The target is an HS6-type (S12/L30/L7a) ribosomal protein from Clostridia.

Target sequence, whose residues carry no prefix below: MADRIYSFLGLATKAGKIVSGEESCERALKKSLVSLVIVAEDASHNTKKKFLDACKFRNVEFRIFGQKDILGKFTGKNIRSVVAILDKSFSKRLVELIDSSVNNGCGGEDIGKD

Starting antibody Fv, with heavy (H:) and light (L:) chains each numbered sequentially: VH: QVQLQESGPGLVKPSETLSLTCTVSGFSVKNNFLHWVRQAPGKGLEWLGVILGDLGTIYNTPFTSRLTISVDTSKNQFSLKLSSVTAADTAVYYCARVQSFGLQHWGQGTLVTVSS VL: EIVLTQSPDFQSVTPKEKVTITCRASQSVDDNLHWYQQKPDQSPKLLIKHASTLVSGIPSRFSGSGSGTDFTLTINSLEAEDAATYYCQQLNVFPSTFGQGTKLEIK

Folding the sequences together gives this model.
């Protein structure tokens, strides 16, 4: 399941429907361009809290999923704590995949989060 | 298989604190949005609040001064405390988990009666 | 706070008939509107998510439609087992809210 999620993130990146990195995601949120924010499980508590609060204020979907190195890799970067999805259809499919893959609560059961 | 189950005292005296625990299996409380919902006898569903791990809570407006929702990741549980209860707090209390966008998984519910 | 108003509050219906239940939101909830069925002494059961997506395992006689502020749950050939109370819920903004409920009884 996690492989499908990361592969889909890669497709969204190629389609130009993702921004990544804290500053870019904050700017996109302020412009009301974001449908979903994903924060890595190994992101700092402060990063998670900041983006959770920003998403609550703007009625944007929020999920904790994946690891910084893998999120970076599949979005064309080395390390990324945060990605923002700019398209509602991509966002809905990602939420369905993330939520259906949850065993032990962290973007599926597969990657070192426990 | 995802399961949730409420537990706690069925009878609470007025002015005391109602305390409930939701024990979950098939997922971790750490990174899931976990909700409490209640239903007074013969009445509709009332959303109480939500928690995401240790990152924060959101409470329904009437409950902001009386409600605490918390998690215990070591026991894979989350809990509800409602202070200063009255007869109006008599209800069946449910814990629930979002899957996709709706509350897909519900506990069986536990009735809490507030009575002298 | 977003208020959800369901209509009707109560309906007594004959088996095999089509039933329509509406939910009107006080402001737009996009399509983040979900429908639940609750039978006596049971937990609510999710029927429809995202206004129109039927949950796996729910009979195809149930359907949902709408977006924004006006939503409809339809039961196309009512069966006796469908006697229950139905709730809409929005999860678009916090605090989340439920409609007041619609009770269906079978004649």
């Amino acid at each position: 399941m996690a492989d499908r999620i990361y592969s889909f993130l890669g497709l969204a990146t190629k389609a130009g429907k993702i921004v990544s990195g804290e500053e870019s995601c904050e700017r996109a949120l302020k412009k009301s361009l974001v449908s979903l924010v994903i924060v890595a499980e190994d992101a700092s508590h402060n990063t998670k809290k900041k983006f959770l609060d920003a998403c609550k204020f703007r009625n944007v979907e929020f999920r904790i999923f994946g690891q910084k190195d893998i999120l970076g890799k599949f979005t064309g970067k080395n390390i990324r704590s945060v990605v923002a999805i700019l398209d509602k259809s991509f966002s809905k499919r990602l939420v369905e995949l993330i939520d259906s893959s949850v065993n032990n609560g962290c973007g599926g059961e597969d990657i070192g989060k426990d | 298989q995802v399961q949730l189950q409420e537990s706690g005292p069925g009878l609470v005296k007025p002015s005391e604190t109602l305390s409930l625990t939701c024990t979950v299996s098939g997922f971790s409380v750490k990174n899931n949005f976990l909700h409490w919902v209640r239903q007074a006898p013969g009445k509709g569903l009332e959303w109480l609040g939500v928690i995401l791990g240790d990152l924060g809570t959101i409470y329904n407006t009437p409950f902001t001064s009386r409600l605490t929702i918390s998690v215990d990741t070591s026991k894979n549980q989350f809990s509800l405390k409602l202070s200063s209860v009255t007869a109006a707090d008599t209800a069946v209390y449910y814990c629930a988990r979002v899957q996709s966008f709706g509350l897909q998984h519900w506990g069986q519910g536990t009735l809490v009666t507030v009575s002298s | 706070e977003i208020v959800l108003t369901q209509s009707p509050d109560f309906q007594s219906v004959t088996p095999k008939e089509k039933v329509t239940i509406t939910c009107r939101a006080s402001q737009s909830v996009d399509d983040n509107l979900h429908w639940y069925q609750q039978k006596p002494d049971q937990s609510p059961k999710l029927l429809i998510k995202h206004a129109s997506t039927l949950v796996s395992g729910i009979p195809s006689r149930f359907s949902g439609s709408g977006s924004g502020t006006d939503f409809t749950l339809t039961i196309n050939s009512l069966e006796a087992e469908d006697a229950a109370t139905y709730y809409c819920q929005q999860l678009n903004v916090f605090p989340s809210t439920f409609g007041q409920g619609t009770k269906l009884e079978i004649k």

Every structure and binding effect here is a computed prediction, not a measurement.

## H:I58F

Is complex formation with the target favoured or disfavoured by H:I58F?

Prediction: Favoured. In the starting design, H:Ile58 of CDR-H2 rests against the target's Lys56. Phenylalanine makes no lasting contact of its own, but L:Phe94 now reaches that lysine, so the benefit may be indirect. This mutant becomes the parent, the design on which further substitutions are made.

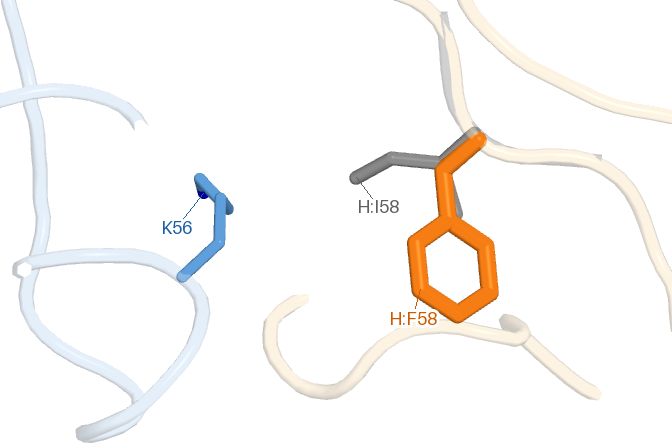
H:I58F beside target Lys56, with the old side chain in gray, the new one in orange and the target in blue. Only one of the repeated predictions is pictured each time, with dashes for its possible hydrogen bonds; only those that persist from model to model count as bonds in the text.

## H:F33Q

Does H:F33Q improve complementarity at the interface?

Prediction: No, binding worsens sharply. The parent's H:Phe33, in CDR-H1, lies against Leu52, Lys56 and Phe62. With glutamine there, the antibody cannot be placed reliably on the target. A flexible amide is probably a poor replacement for a ring on this largely hydrophobic patch, and the parent stays.

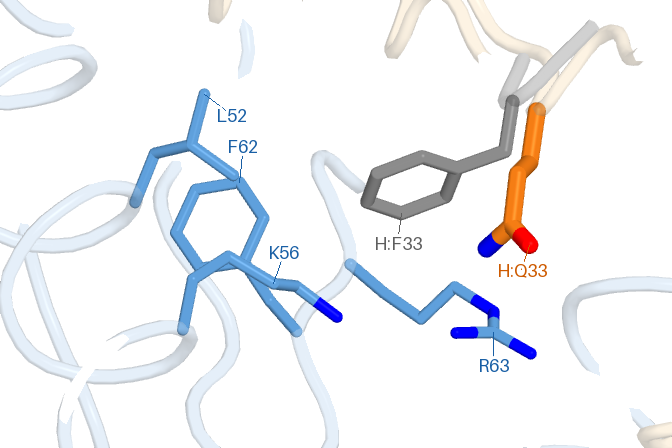
H:F33Q laid onto the parent's pose, with target Leu52, Lys56, Phe62 and Arg63.

## H:G26A

What is the net effect on binding when the parent acquires H:G26A?

Prediction: Essentially none. H:Gly26 in CDR-H1 only grazes Val102, and alanine brushes Val102 and Asn103 just as lightly. An extra methyl group seems to matter little at this edge, and it is not kept.

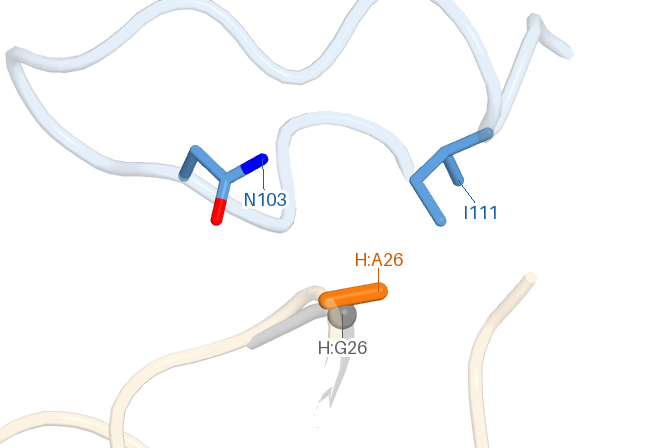
H:G26A with target Asn103 and Ile111.

## H:F101H

What's the verdict on H:F101H?

Prediction: Unfavourable, with much weaker binding. H:Phe101 in CDR-H3 sits against Glu61, Lys92 and Val95, whereas the mutant has no dependable binding mode. Two of those neighbours are charged, but their carbon stems and the valine may offer a greasy surface that suits phenylalanine better than the smaller, more polar histidine. Phenylalanine stays.

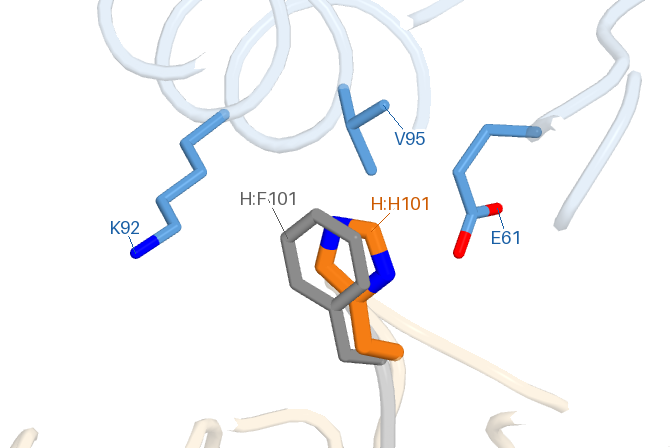
H:F101H among target Glu61, Lys92 and Val95.

## H:R97K + L:D31S + L:N92F

Does H:R97K + L:D31S + L:N92F favour or disfavour complex formation?

Prediction: Formation is strongly disfavoured. In the parent, H:Arg97 (CDR-H3) hydrogen-bonds to the backbone of Asp99, L:Asp31 (CDR-L1) forms a salt bridge with Lys92, and L:Asn92 (CDR-L3) skims Asn59 and Glu61. The mutant's placement is too uncertain to read, and it is dropped. Losing the salt bridge is a plausible cost, though the three effects cannot be separated.

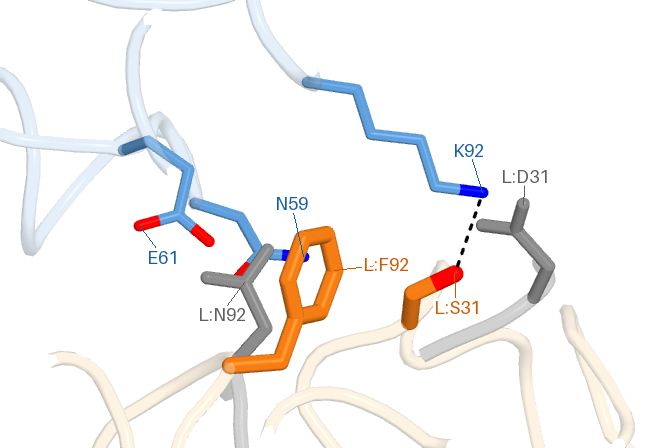
L:N92F and L:D31S with target Asn59, Glu61 and Lys92.

## H:F33M + H:Q99K + L:D30E

Does H:F33M + H:Q99K + L:D30E improve the fit to the target?

Prediction: No, binding is far worse. The substitutions remove the ring on Leu52, Lys56 and Phe62, put a positive charge where H:Gln99 (CDR-H3) meets Asp99, and lengthen L:Asp30 (CDR-L1), which pairs with Lys88. No convincing complex emerges, so the parent stands. The missing ring is a suspect given H:F33Q, but either companion could contribute.

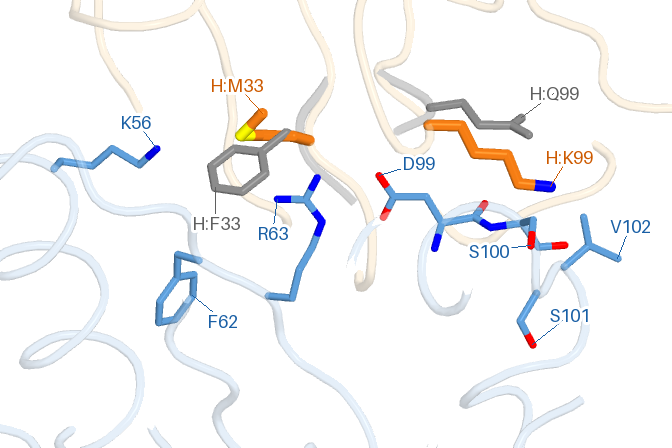
H:F33M and H:Q99K overlaid on the parent's pose, near target Lys56, Phe62, Arg63 and Asp99 through Val102.

## H:F33W

What is the net effect of altering the parent with H:F33W?

Prediction: A net gain in binding. Tryptophan keeps phenylalanine's contacts with Leu52, Lys56 and Phe62 and adds a hydrogen bond to the Phe62 backbone, while the antibody shifts on the target. Its indole offers both a broad aromatic face and an NH donor, which likely suits a hydrophobic patch beside accessible backbone. This is the new parent.

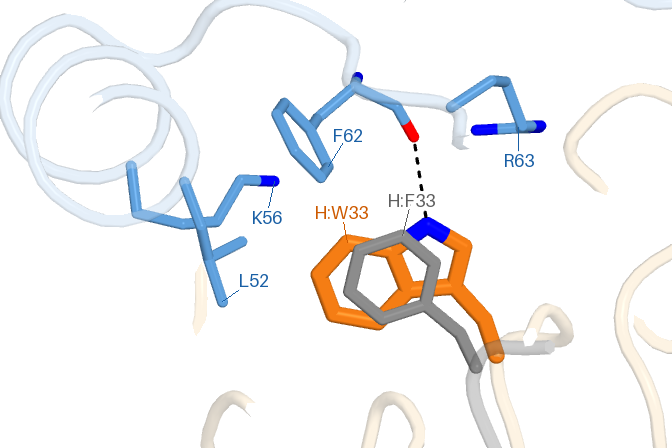
H:F33W with target Leu52, Lys56, Phe62 and Arg63.

## H:G26D + H:L52E + H:F58T

What's the verdict on H:G26D + H:L52E + H:F58T?

Prediction: Unfavourable, with far weaker binding. H:Leu52 in CDR-H2 nestles against the target's Leu52, Phe62 and Ile64, and glutamate loses Ile64. H:Phe58, which touches Lys56 in this parent, gives way to a threonine that hydrogen-bonds to it. H:Asp26 remains peripheral.

Elsewhere, H:Leu55 gains contact with target Leu52 and H:Thr57 makes a backbone hydrogen bond to Lys56, while L:Phe94 leaves that lysine. Putting a charge on a hydrophobic patch and losing aromatic packing may outweigh the new bonds. None of the three is kept.

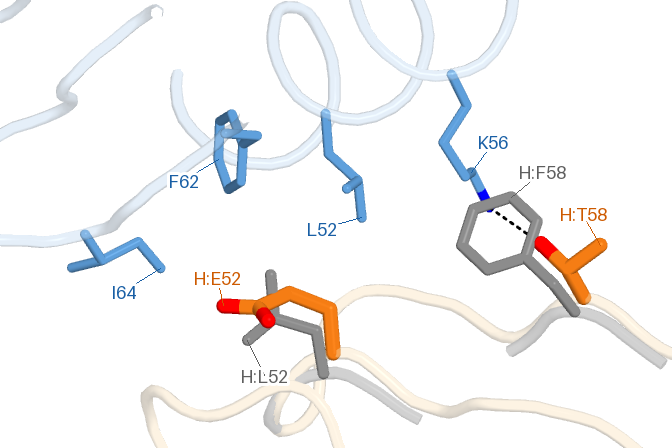
H:L52E and H:F58T with target Leu52, Lys56, Phe62 and Ile64.

## H:G26E + H:L55Q + L:N32S

Is complex formation favoured or disfavoured by H:G26E + H:L55Q + L:N32S?

Prediction: Heavily disfavoured. The parent's H:Leu55 (CDR-H2) contacts His45, Lys48 and Ile64 and makes a backbone hydrogen bond to Lys49. H:Gly26 merely brushes Val102, as L:Asn32 (CDR-L1) does Glu61. The mutant finds no well-defined position and is discarded. Making the well-engaged leucine polar is a likely cause, though it is not tested alone.

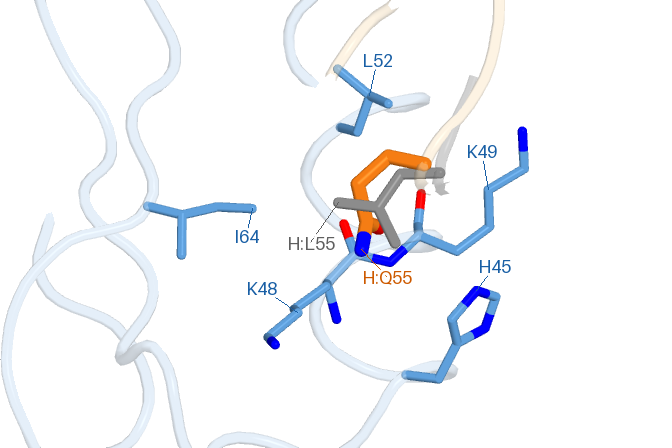
H:L55Q superimposed on the parent's pose, with target His45, Lys48, Lys49, Leu52 and Ile64.

## H:F58I

Does H:F58I improve complementarity with the target?

Prediction: No, binding worsens. The restored isoleucine still touches Lys56, but H:Trp33 and L:Phe94 both lose contact with it. This suggests that H:Phe58 helps arrange neighbouring rings around the lysine, and it stays.

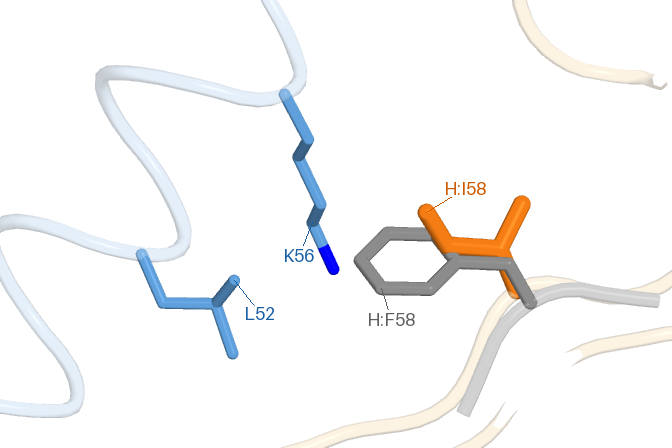
H:F58I beside target Leu52 and Lys56.

## H:V98Y

What is the net effect on binding of H:V98Y?

Prediction: A large net loss. H:Val98 in CDR-H3 hardly reaches Arg63 and Asp99. Tyrosine hydrogen-bonds to Glu61, but the antibody moves: H:Arg97 trades its bond to the Asp99 backbone for one to Asn103, H:Trp33 leaves Lys56, and L:Val93 leaves Asn59. The bulkier side chain apparently disturbs more than it adds, so valine remains.

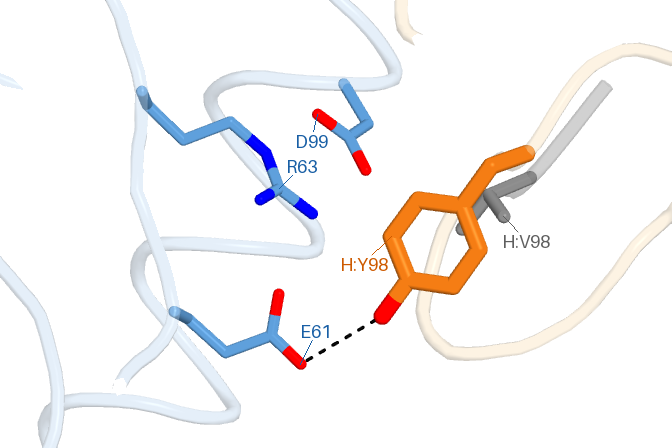
H:V98Y with target Glu61, Arg63 and Asp99.

## H:Q99F

What's the verdict on H:Q99F?

Prediction: Favourable, as binding improves. Glutamine contacts Asp99, whereas phenylalanine covers both Asp99 and Ser100, perhaps because a flat ring spreads better over this helix surface. L:Asn92 also gains a backbone hydrogen bond to Lys56, while L:Val93 loosens from Asn59. The mutant takes over as parent.

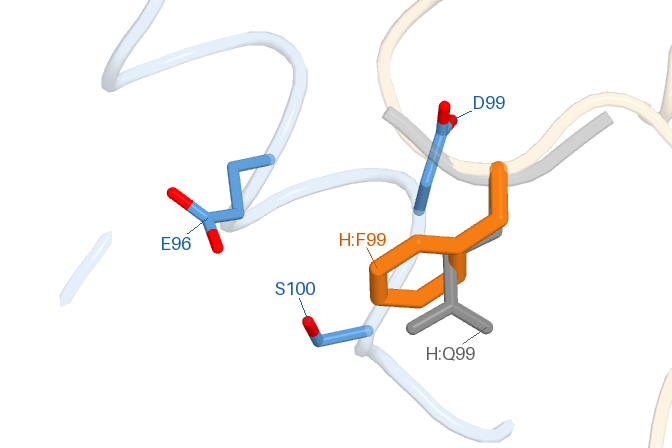
H:Q99F with target Glu96, Asp99 and Ser100.

## L:V93S

Is complex formation favoured or disfavoured by L:V93S?

Prediction: Neither; formation is about the same. Valine and serine alike only skim Asn59 from CDR-L3, which may explain the indifference. Nearby, L:Asp30 gains a salt bridge with Lys88 and L:Asn92 loses its bond to Lys56. The parent is retained.

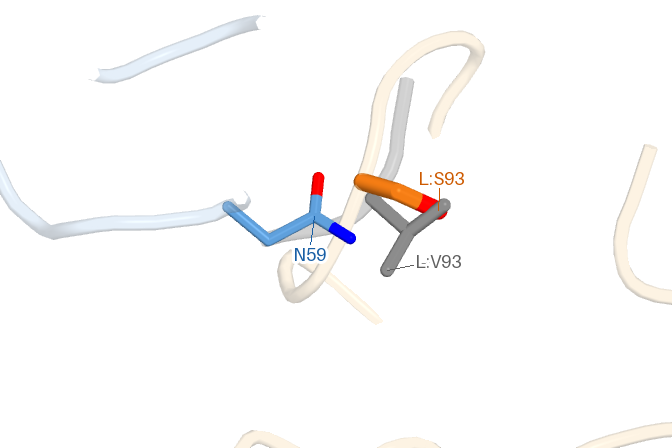
L:V93S next to target Asn59.

## H:N31T + H:L55I + H:R97K

Does H:N31T + H:L55I + H:R97K improve complementarity at the interface?

Prediction: No, binding is essentially unchanged. In CDR-H1, H:Thr31 keeps asparagine's contact with Ile64 and adds Glu41. H:Ile55 lies against Lys48, Lys49, Leu52 and Ile64, giving up leucine's His45 contact and backbone bond to Lys49. Meanwhile H:Asp54 gains a backbone hydrogen bond to His45, and H:Leu52 picks up Ile64.

H:Lys97 preserves the bond to the Asp99 backbone, so lysine looks tolerable here, at least in this company. The new contacts bring no clear advantage, and the set is not carried forward.

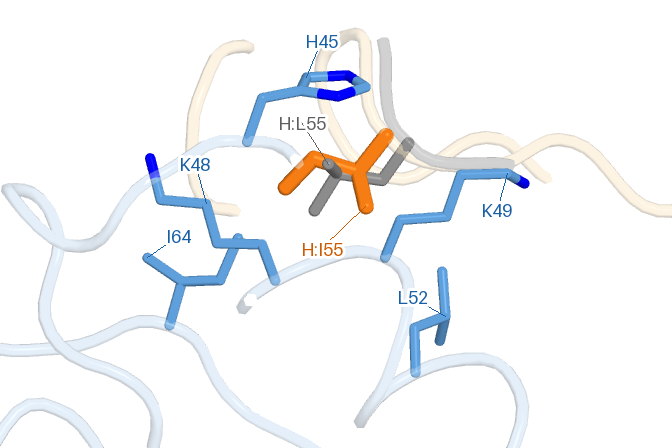
H:L55I with target His45, Lys48, Lys49, Leu52 and Ile64.

## H:N32Q + H:L55V + L:N92L

What is the net effect when the parent is altered by H:N32Q + H:L55V + L:N92L?

Prediction: A net gain in binding. H:Asn32 in CDR-H1 has no stable partner, but the longer glutamine reaches Val102, as H:Phe27 now does. H:Val55 sits against Lys48, Lys49 and Leu52, giving up His45, Ile64 and the backbone bond to Lys49. Again H:Asp54 bonds to His45 and H:Leu52 picks up Ile64.

L:Leu92 keeps the backbone hydrogen bond to Lys56 and adds packing against Asn59 and Glu61. Broader coverage may explain the gain, although no single substitution can be credited. All three are kept.

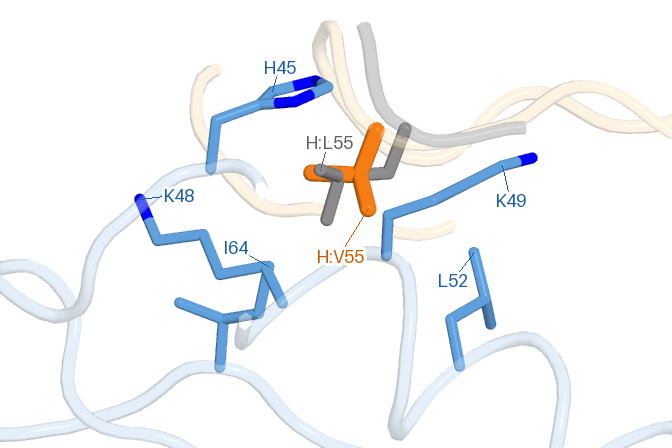
H:L55V with target His45, Lys48, Lys49, Leu52 and Ile64.

## What this target wants

The best design overall carries H:N32Q + H:F33W + H:L55V + H:I58F + H:Q99F + L:N92L. Its interface is modelled with confidence, and it is predicted to bind far better than the starting antibody.

Final sequence: VH: QVQLQESGPGLVKPSETLSLTCTVSGFSVKNQWLHWVRQAPGKGLEWLGVILGDVGTFYNTPFTSRLTISVDTSKNQFSLKLSSVTAADTAVYYCARVFSFGLQHWGQGTLVTVSS VL: EIVLTQSPDFQSVTPKEKVTITCRASQSVDDNLHWYQQKPDQSPKLLIKHASTLVSGIPSRFSGSGSGTDFTLTINSLEAEDAATYYCQQLLVFPSTFGQGTKLEIK

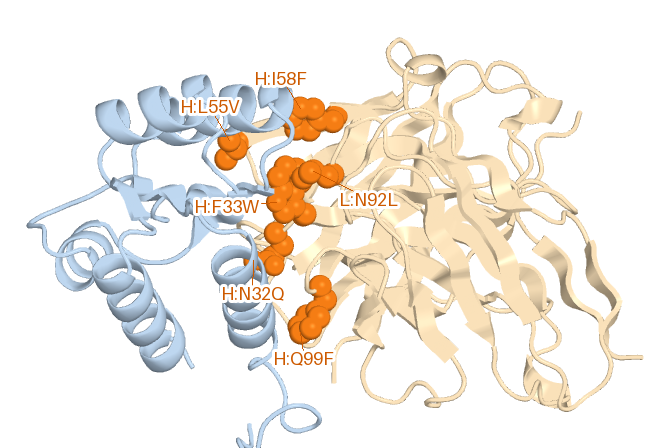
The whole final complex, with the target in pale blue, the antibody in pale orange and side chains that differ from the start as orange spheres.

The predictions favour aromatic side chains in two regions, and single substitutions support each choice. Around the target's Leu52, Lys56 and Phe62, they favour tryptophan at H:33, which both packs and hydrogen-bonds, and phenylalanine at H:58, which appears to help L:Phe94 engage. Along the helix bearing Lys92, Val95 and Asp99, they favour phenylalanine at H:99 and H:101.

Other preferences are less certain because they come from combined substitutions. These are aliphatic residues at H:52 and H:55, glutamine at H:32, leucine at L:92, an acid at L:31 facing Lys88 and Lys92, and arginine or lysine at H:97 to bond with the Asp99 backbone. Small changes at the peripheral H:26 and L:93 make little predicted difference.

The models argue against smaller, more polar replacements for the rings at H:33 and H:101, against a bulky tyrosine at H:98 and, more tentatively, against polar or charged residues at H:52 and H:55. A new hydrogen bond is no guarantee of better predicted binding: the mutants that gain one while stripping aromatic packing from Lys56 fare much worse.